User: The target is the DUF2187 domain-containing protein from Listeria booriae.

Target sequence: MSNTIRNLNMMELNNNKRDNPKQKGKIDTKVVWERDGKKYEGHIEKFYERSALIAIDENIQRQHKAPAKTVVSFKNYAVVKQSS

Starting nanobody, numbered sequentially along the chain: QVKLQESGGGLVQPGESLTLSCAVSVRPDSDYTIGWYRQAPGKQREMVASISRYGSTDYLDSVKGRFTVSRDNTKNTVKLQMNSLKPEDTAIYYCNARVLDDGTLTLYWGQGTQVTVSS

Folding the sequences together gives this model.
């Protein structure tokens, strides 16, 4: 799972147009997002009305000197899912 | 539906070359990246090389200059050319697809193919 977001095109997230963004994922769901040209991953801790509180993975925190948690709008992250 | 099938593994001598292939079935309009990962006994799986749908590539530092990932769009195949092989390249190599669709990043894995470089 390390390198999940490496060399990934995140342009689809940036082009997602919605009038009412919908909740994606569940508590503890792994998510990825991009902010200020940097790629992040973490897991959902809590939902708000239009966003989620995300606990940022420790390796990503060190890599980007990021806080332990941040809020990300539903439209700005992707849910990570393993397929069989 | 994404399907991945690796082939091309085997036993080789140090300094020799080997080509791995991954037959890939992914919708052409999907935003995807195909990657090669490897896992040696007792080690964590690591990304070796990747190629996006647009041809952008990335490599593990220890394989740069020796390994080349490429895509044959006419045959839906992603290849990993491995030159100047070393015993430390011995591992099971996995093909992986990372497909981003409508806010979901789905990871698909092949079954793996063994590469053994004799010491």
């Amino acid at each position: 799972m390390s390198n999940t977001i490496r060399n990934l095109n995140m342009m689809e997230l940036n082009n997602n147009k919605r009038d009412n963004p919908k909740q994606k994922g569940k508590i503890d769901t792994k998510v990825v997002w991009e902010r200020d040209g940097k790629k992040y991953e973490g897991h959902i801790e809590k939902f708000y009305e239009r966003s989620a509180l995300i606990a940022i993975d420790e390796n990503i925190q060190r890599q980007h000197k990021a806080p332990a948690k941040t809020v990300v709008s539903f439209k700005n992250y992707a849910v990570v899912k393993q397929s069989s | 539906q994404v399907k991945l099938q690796e082939s091309g593994g085997g036993l080789v001598q140090p300094g020799e070359s080997l080509t791995l292939s991954c037959a890939v079935s992914v919708r052409p309009d999907s935003d995807y990246t195909i990657g090669w990962y490897r896992q040696a006994p007792g080690k964590q799986r690591e990304m070796v090389a990747s190629i996006s749908r647009y041809g952008s590539t990335d490599y593990l530092d220890s394989v740069k200059g020796r390994f080349t990932v490429s895509r044959d769009n006419t045959k839906n195949t992603v290849k990993l050319q491995m030159n100047s092989l070393k015993p430390e390249d011995t591992a099971i190599y996995y093909c992986n697809a990372r497909v981003l669709d409508d806010g979901t990043l789905t990871l698909y894995w092949g079954q793996g193919t063994q590469v053994t470089v004799s010491s």

Advisor: All structures and effects of swaps here are computed predictions, not measurements.

User: Does binding get worse or better with R98->N in the binder?

Advisor: Far worse, the prediction says. R98, in CDR3, hydrogen-bonds to the backbone of target N3 and R6. Asparagine is shorter and uncharged, so it probably cannot bridge those positions. The candidate has no reliable placement on the target, and the starting sequence remains the working design.

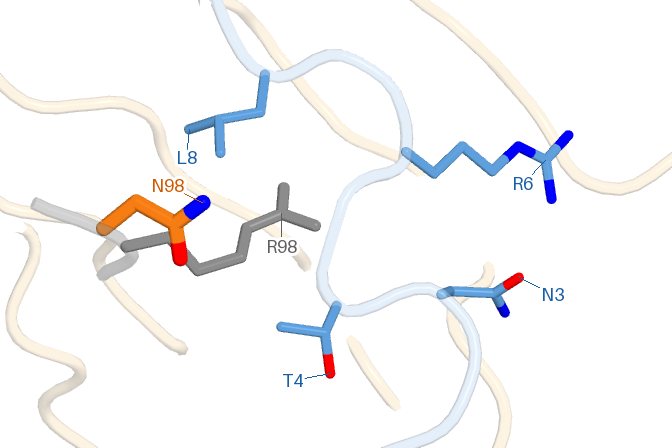
R98->N is overlaid on the earlier pose near target N3, T4 and R6, with the old side chain gray, the new one orange and target residues blue. These views use one predicted model apiece and draw its polar contacts as dashes; the text counts only contacts that most of the models share.

User: Does L100->F make the binder stick better?

Advisor: No, predicted binding is worse. L100 in CDR3 rests against target L13. Phenylalanine is also hydrophobic, but its rigid ring may fit less well. The modelled complex is too uncertain to confirm that, and leucine stays.

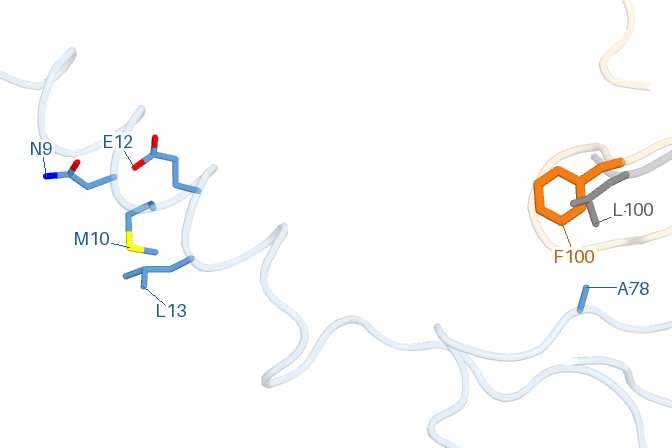
L100->F is shown with target M10, E12 and L13.

User: Claim: the R98->I candidate and the working design bind about equally. True or false?

Advisor: False; it is predicted to bind far worse, with no dependable pose. Isoleucine's side chain cannot donate the hydrogen bonds that arginine gives the target backbone. Together with the asparagine result, this suggests a need for both reach and donors, so R98 stays.

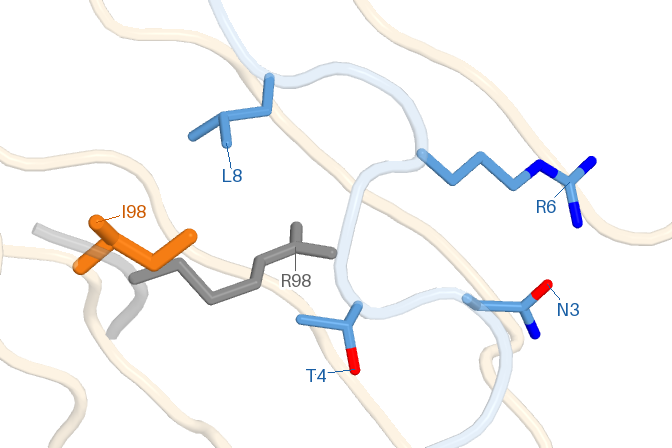
R98->I is overlaid on the earlier pose beside target N3, R6 and L8.

User: Predict the outcome of G103->L on complex formation.

Advisor: It is predicted to be strongly disfavored. G103 in CDR3 makes a backbone-to-backbone hydrogen bond with target V79. Leucine could in principle keep that bond, but the candidate cannot be placed with confidence, so the contacts leave the loss unexplained. The swap is dropped.

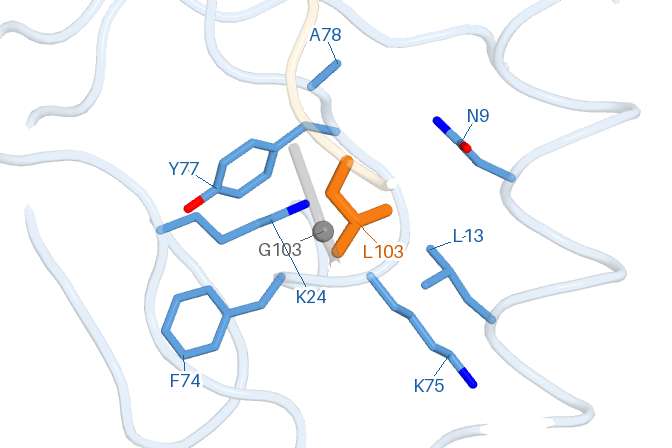
G103->L is shown among target L13, K24, F74 and K75.

User: Is L105->W an upgrade?

Advisor: No, a large predicted downgrade. L105 in CDR3 nestles against target L8 and V80 while its backbone pairs with target V79 and K81. No trustworthy pose emerges with tryptophan, whose bulk may crowd this hydrophobic spot and disturb the pairing. L105 stays.

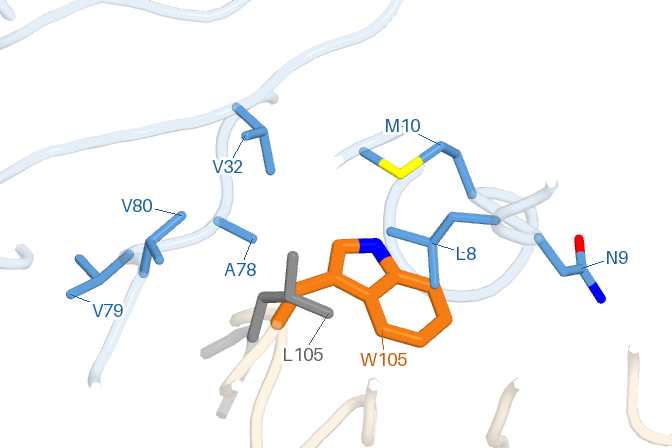
L105->W is overlaid on the earlier pose near target L8, V79 and V80.

User: Does binding get worse or better with L100->N?

Advisor: Far worse, by prediction, and the binder's placement becomes uncertain. A polar amide is a poor substitute for leucine against target L13. Since phenylalanine costs less, the position seems to prefer hydrophobic character, with shape also mattering. L100 stays.

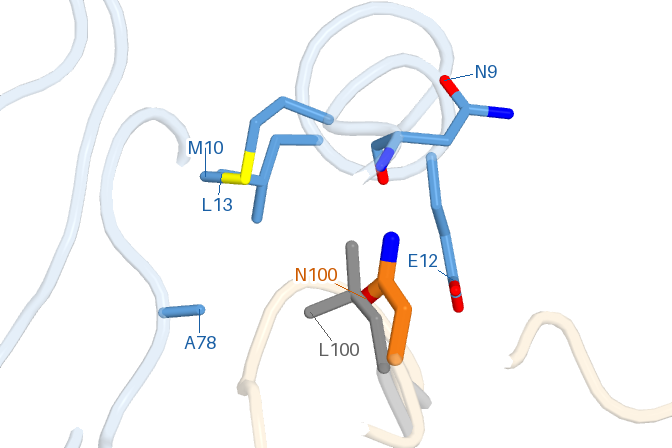
L100->N is overlaid on the earlier pose beside target M10, E12 and L13.

User: Does D31->N make the binder stick better?

Advisor: Yes, predicted binding improves greatly. D31 in CDR1 holds a negative charge close to target E12, which is also negative. Asparagine is about the same size but neutral, and it hydrogen-bonds to the backbone of target N9. Binder L100 also gains contact with target M10. Trading a repulsion for a hydrogen bond plausibly explains the gain, and N31 joins the working design.

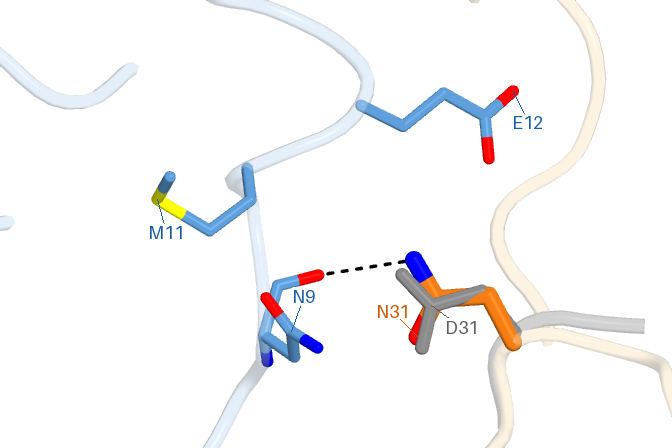
D31->N is shown with target N9, M11 and E12.

User: Claim: Y54->S + D102->N binds about as well as the working design. True or false?

Advisor: False; it is predicted to bind better. Y54 in CDR2 only grazes target N9, and serine makes no lasting contact. In CDR3, D102 forms a salt bridge with target R18, whereas N102 just brushes target E12. Removing another negative charge near E12 might help, but the contacts give no clear explanation, and neither swap can be credited alone. Both carry forward.

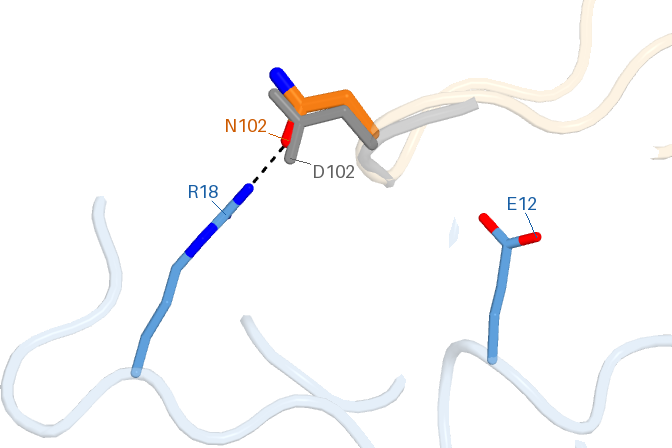
D102->N is shown with target E12 and R18.

User: Predict the outcome of G103->Q + Y108->P on complex formation.

Advisor: It is predicted to be strongly disfavored, with no convincing pose. In the working design's CDR3, G103 bonds to the backbone of target V79 and Y108 lies against target S83. Proline could distort the stretch that pairs with the target, but the two effects cannot be separated. Neither swap is kept.

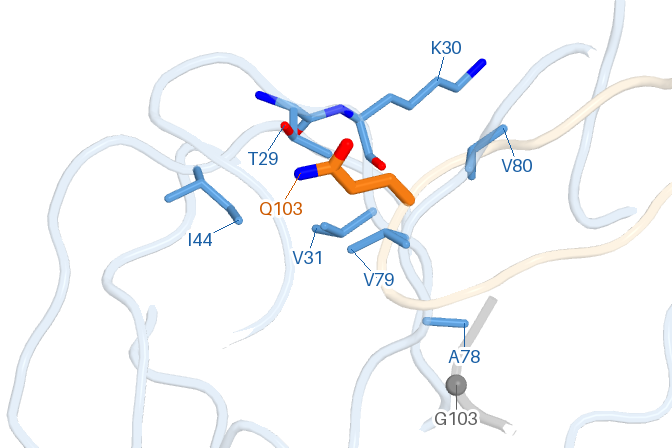
G103->Q is overlaid on the earlier pose, with target A78, V79 and V80 among the residues drawn.

User: Is Y59->P an upgrade?

Advisor: No, a predicted downgrade. The backbone of Y59 in CDR2 hydrogen-bonds to target R6. Proline, which restricts the backbone and lacks an amide hydrogen, only skims that residue, and binder S56 loses a hydrogen bond to target N7. New packing of binder D58 on target R6 and binder L100 on target L13 apparently does not compensate. Y59 stays.

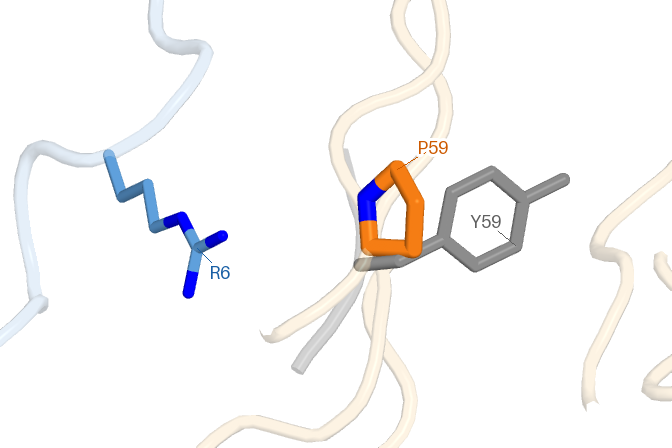
Y59->P is shown beside target R6.

User: Does binding get worse or better with G103->R?

Advisor: Better, according to the prediction. Arginine keeps the backbone bond to target V79 and adds a long side chain that lies against target L13, P21, K24 and K75. It also hydrogen-bonds to the backbone of target K22 and F74. These additions seem to outweigh the nearby positive charge of target K24, and R103 enters the working design.

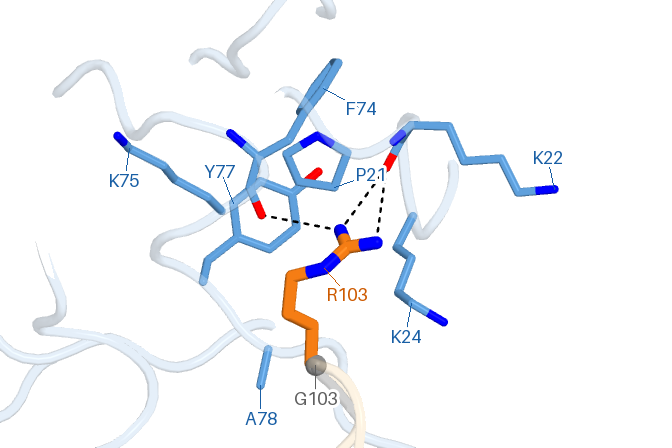
G103->R is shown among target P21, K22, K24, F74 and K75.

User: Does L100->F + L107->K make the binder stick better?

Advisor: No, predicted binding is far worse, and the pose is unresolved. Both leucines are in CDR3: L100 now touches target M10 and E12, while L107 sits against target V80 and Q82 and pairs its backbone with target K81 and S83. Lysine would bring a charge beside the hydrophobic V80. That may add to the penalty seen earlier for phenylalanine, though lysine's share is not isolated. Both leucines stay.

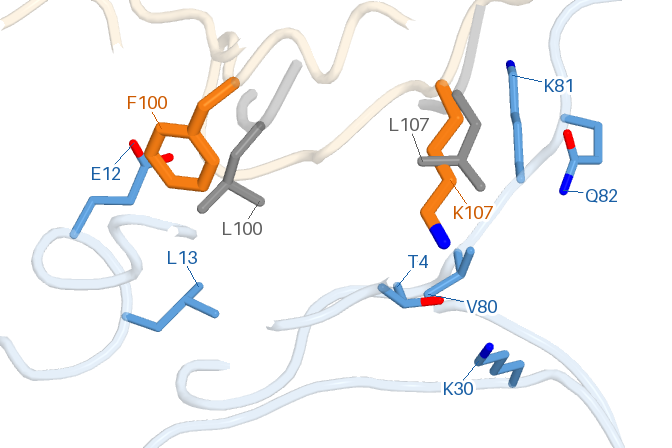
L100->F + L107->K is overlaid on the earlier pose near target E12, L13, V80 and Q82.

User: Claim: T33->S + L107->M binds about as well as the working design. True or false?

Advisor: False; it is expected to bind worse. In CDR1, serine keeps T33's bond to the backbone of target N7, adds one to that of R6 and touches L8. M107 retains leucine's contacts and reaches target T4. Among other shifts, binder S56 loses a hydrogen bond to target N7, and binder R98 loses one to target N3. Those losses may outweigh the added contacts, but neither swap can be blamed alone. Both are dropped.

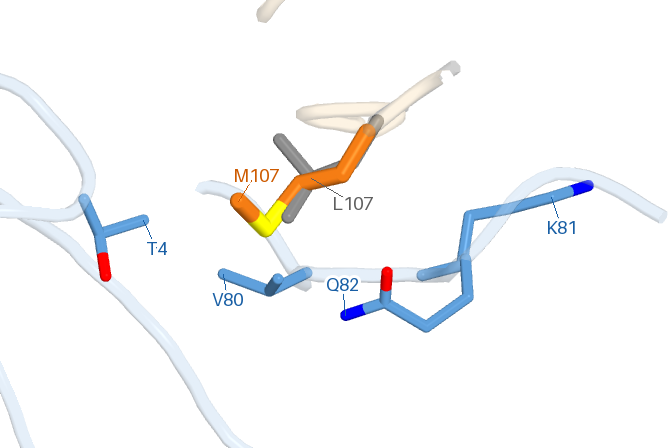
L107->M is shown with target T4, V80, K81 and Q82.

User: Predict the outcome of S52->G on complex formation.

Advisor: It is predicted to be disfavored. Either residue at this CDR2 position makes only glancing contact with target N7, but the neighbors rearrange. Binder T33 and S56 each lose a hydrogen bond to N7, and binder D58 loses its packing there, despite new contacts from binder T33 and S50. Serine may help hold the loop in a shape that flexible glycine does not, and it stays.

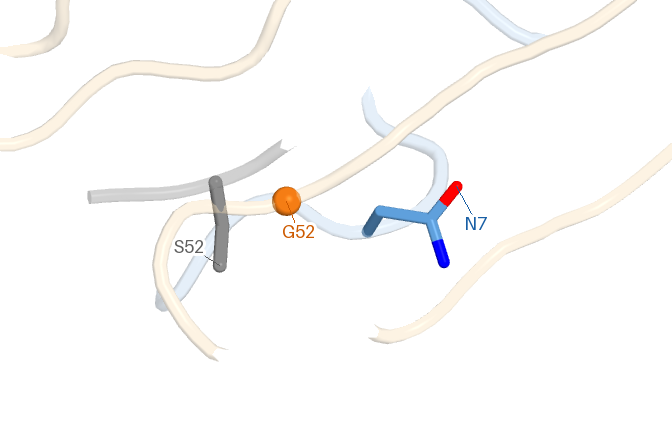
S52->G is shown beside target N7.

User: Is D58->L an upgrade?

Advisor: No, a computed downgrade. D58 in CDR2 forms a salt bridge with target R6 and leans on target N7. Leucine touches both but cannot pair with the charge, and binder Y59 loses its backbone bond to R6. Packing seems a poor replacement for these polar interactions, so D58 stays.

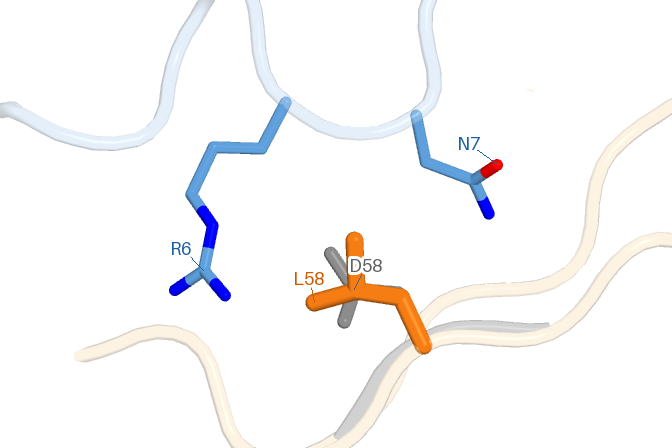
D58->L is shown with target R6 and N7.

User: Does binding get worse or better with S50->P + R103->Y?

Advisor: Far worse in the prediction, and the pose shifts. S50 in CDR2 hydrogen-bonds to target N7, whereas proline has no stable contact. Binder T33's bond and D58's packing there also go, as does binder M47's contact with target N3. Y103 keeps the backbone bond to target V79 and touches target L13, N16, K24 and K75, but lacks arginine's bonds to K22 and F74. Either swap could contribute, and neither is kept.

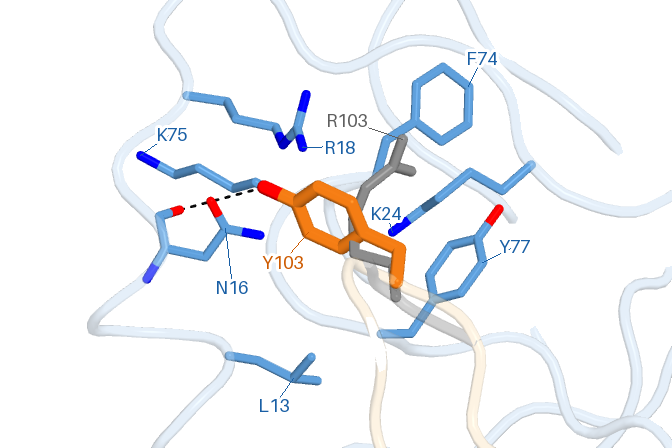
R103->Y is shown among target L13, N16, K24 and K75.

User: Does R103->Q make the binder stick better?

Advisor: No, predicted binding is worse. Glutamine keeps the bonds to target V79 and F74 and adds others to target N16, R18 and the backbone of K75 and Y77. Binder N102 also bonds to target R18. Arginine's contacts with target P21 and K22 disappear, so its longer reach may matter, although the contacts do not fully explain the result. R103 stays.

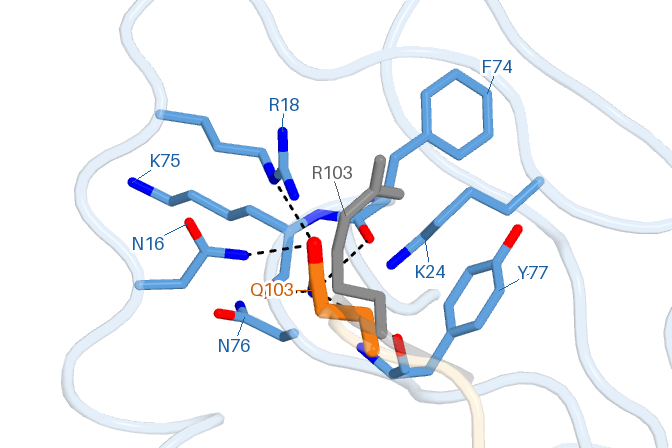
R103->Q is shown with target N16, R18, F74, K75 and Y77.

User: Which design comes out best, and what does this target want from a binder?

Advisor: The best carries D31->N + Y54->S + D102->N + G103->R. It is predicted to bind far better than the start, with a confidently modelled interface.

Final sequence: QVKLQESGGGLVQPGESLTLSCAVSVRPDSNYTIGWYRQAPGKQREMVASISRSGSTDYLDSVKGRFTVSRDNTKNTVKLQMNSLKPEDTAIYYCNARVLDNRTLTLYWGQGTQVTVSS

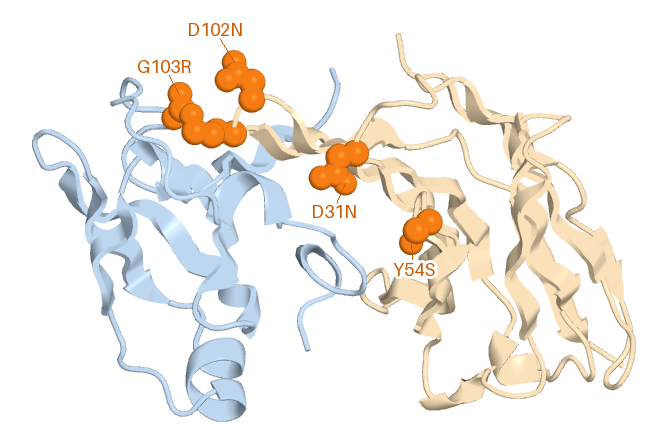
The whole final complex shows the target in pale blue and the binder in pale orange, with side chains that differ from the start as orange spheres.

The predictions favor a CDR3 whose backbone, at 103, 105 and 107, pairs with target V79, K81 and S83. Leucine suits binder 105 and 107 beside target V80, and binder 100 beside target M10 and E12. Arginine does best among the residues tried at binder 98 and 103, probably because it reaches distant backbone oxygens on the target.

They also favor a polar network around target R6 and N7, supplied by binder T33, S50, S56, the acidic D58 and the backbone of Y59, with S52 apparently in support. Near target E12, neutral asparagine beats aspartate at binder 31, while binder S54 and N102 are supported only as a pair.

The predictions argue against bulky aromatics at binder 100 or 105, asparagine at 100, shorter side chains at 98, leucine at 58 or 103, and proline or glycine at the CDR2 positions where they are tried. Extra contacts alone do not ensure better predicted binding, especially when existing hydrogen bonds are lost.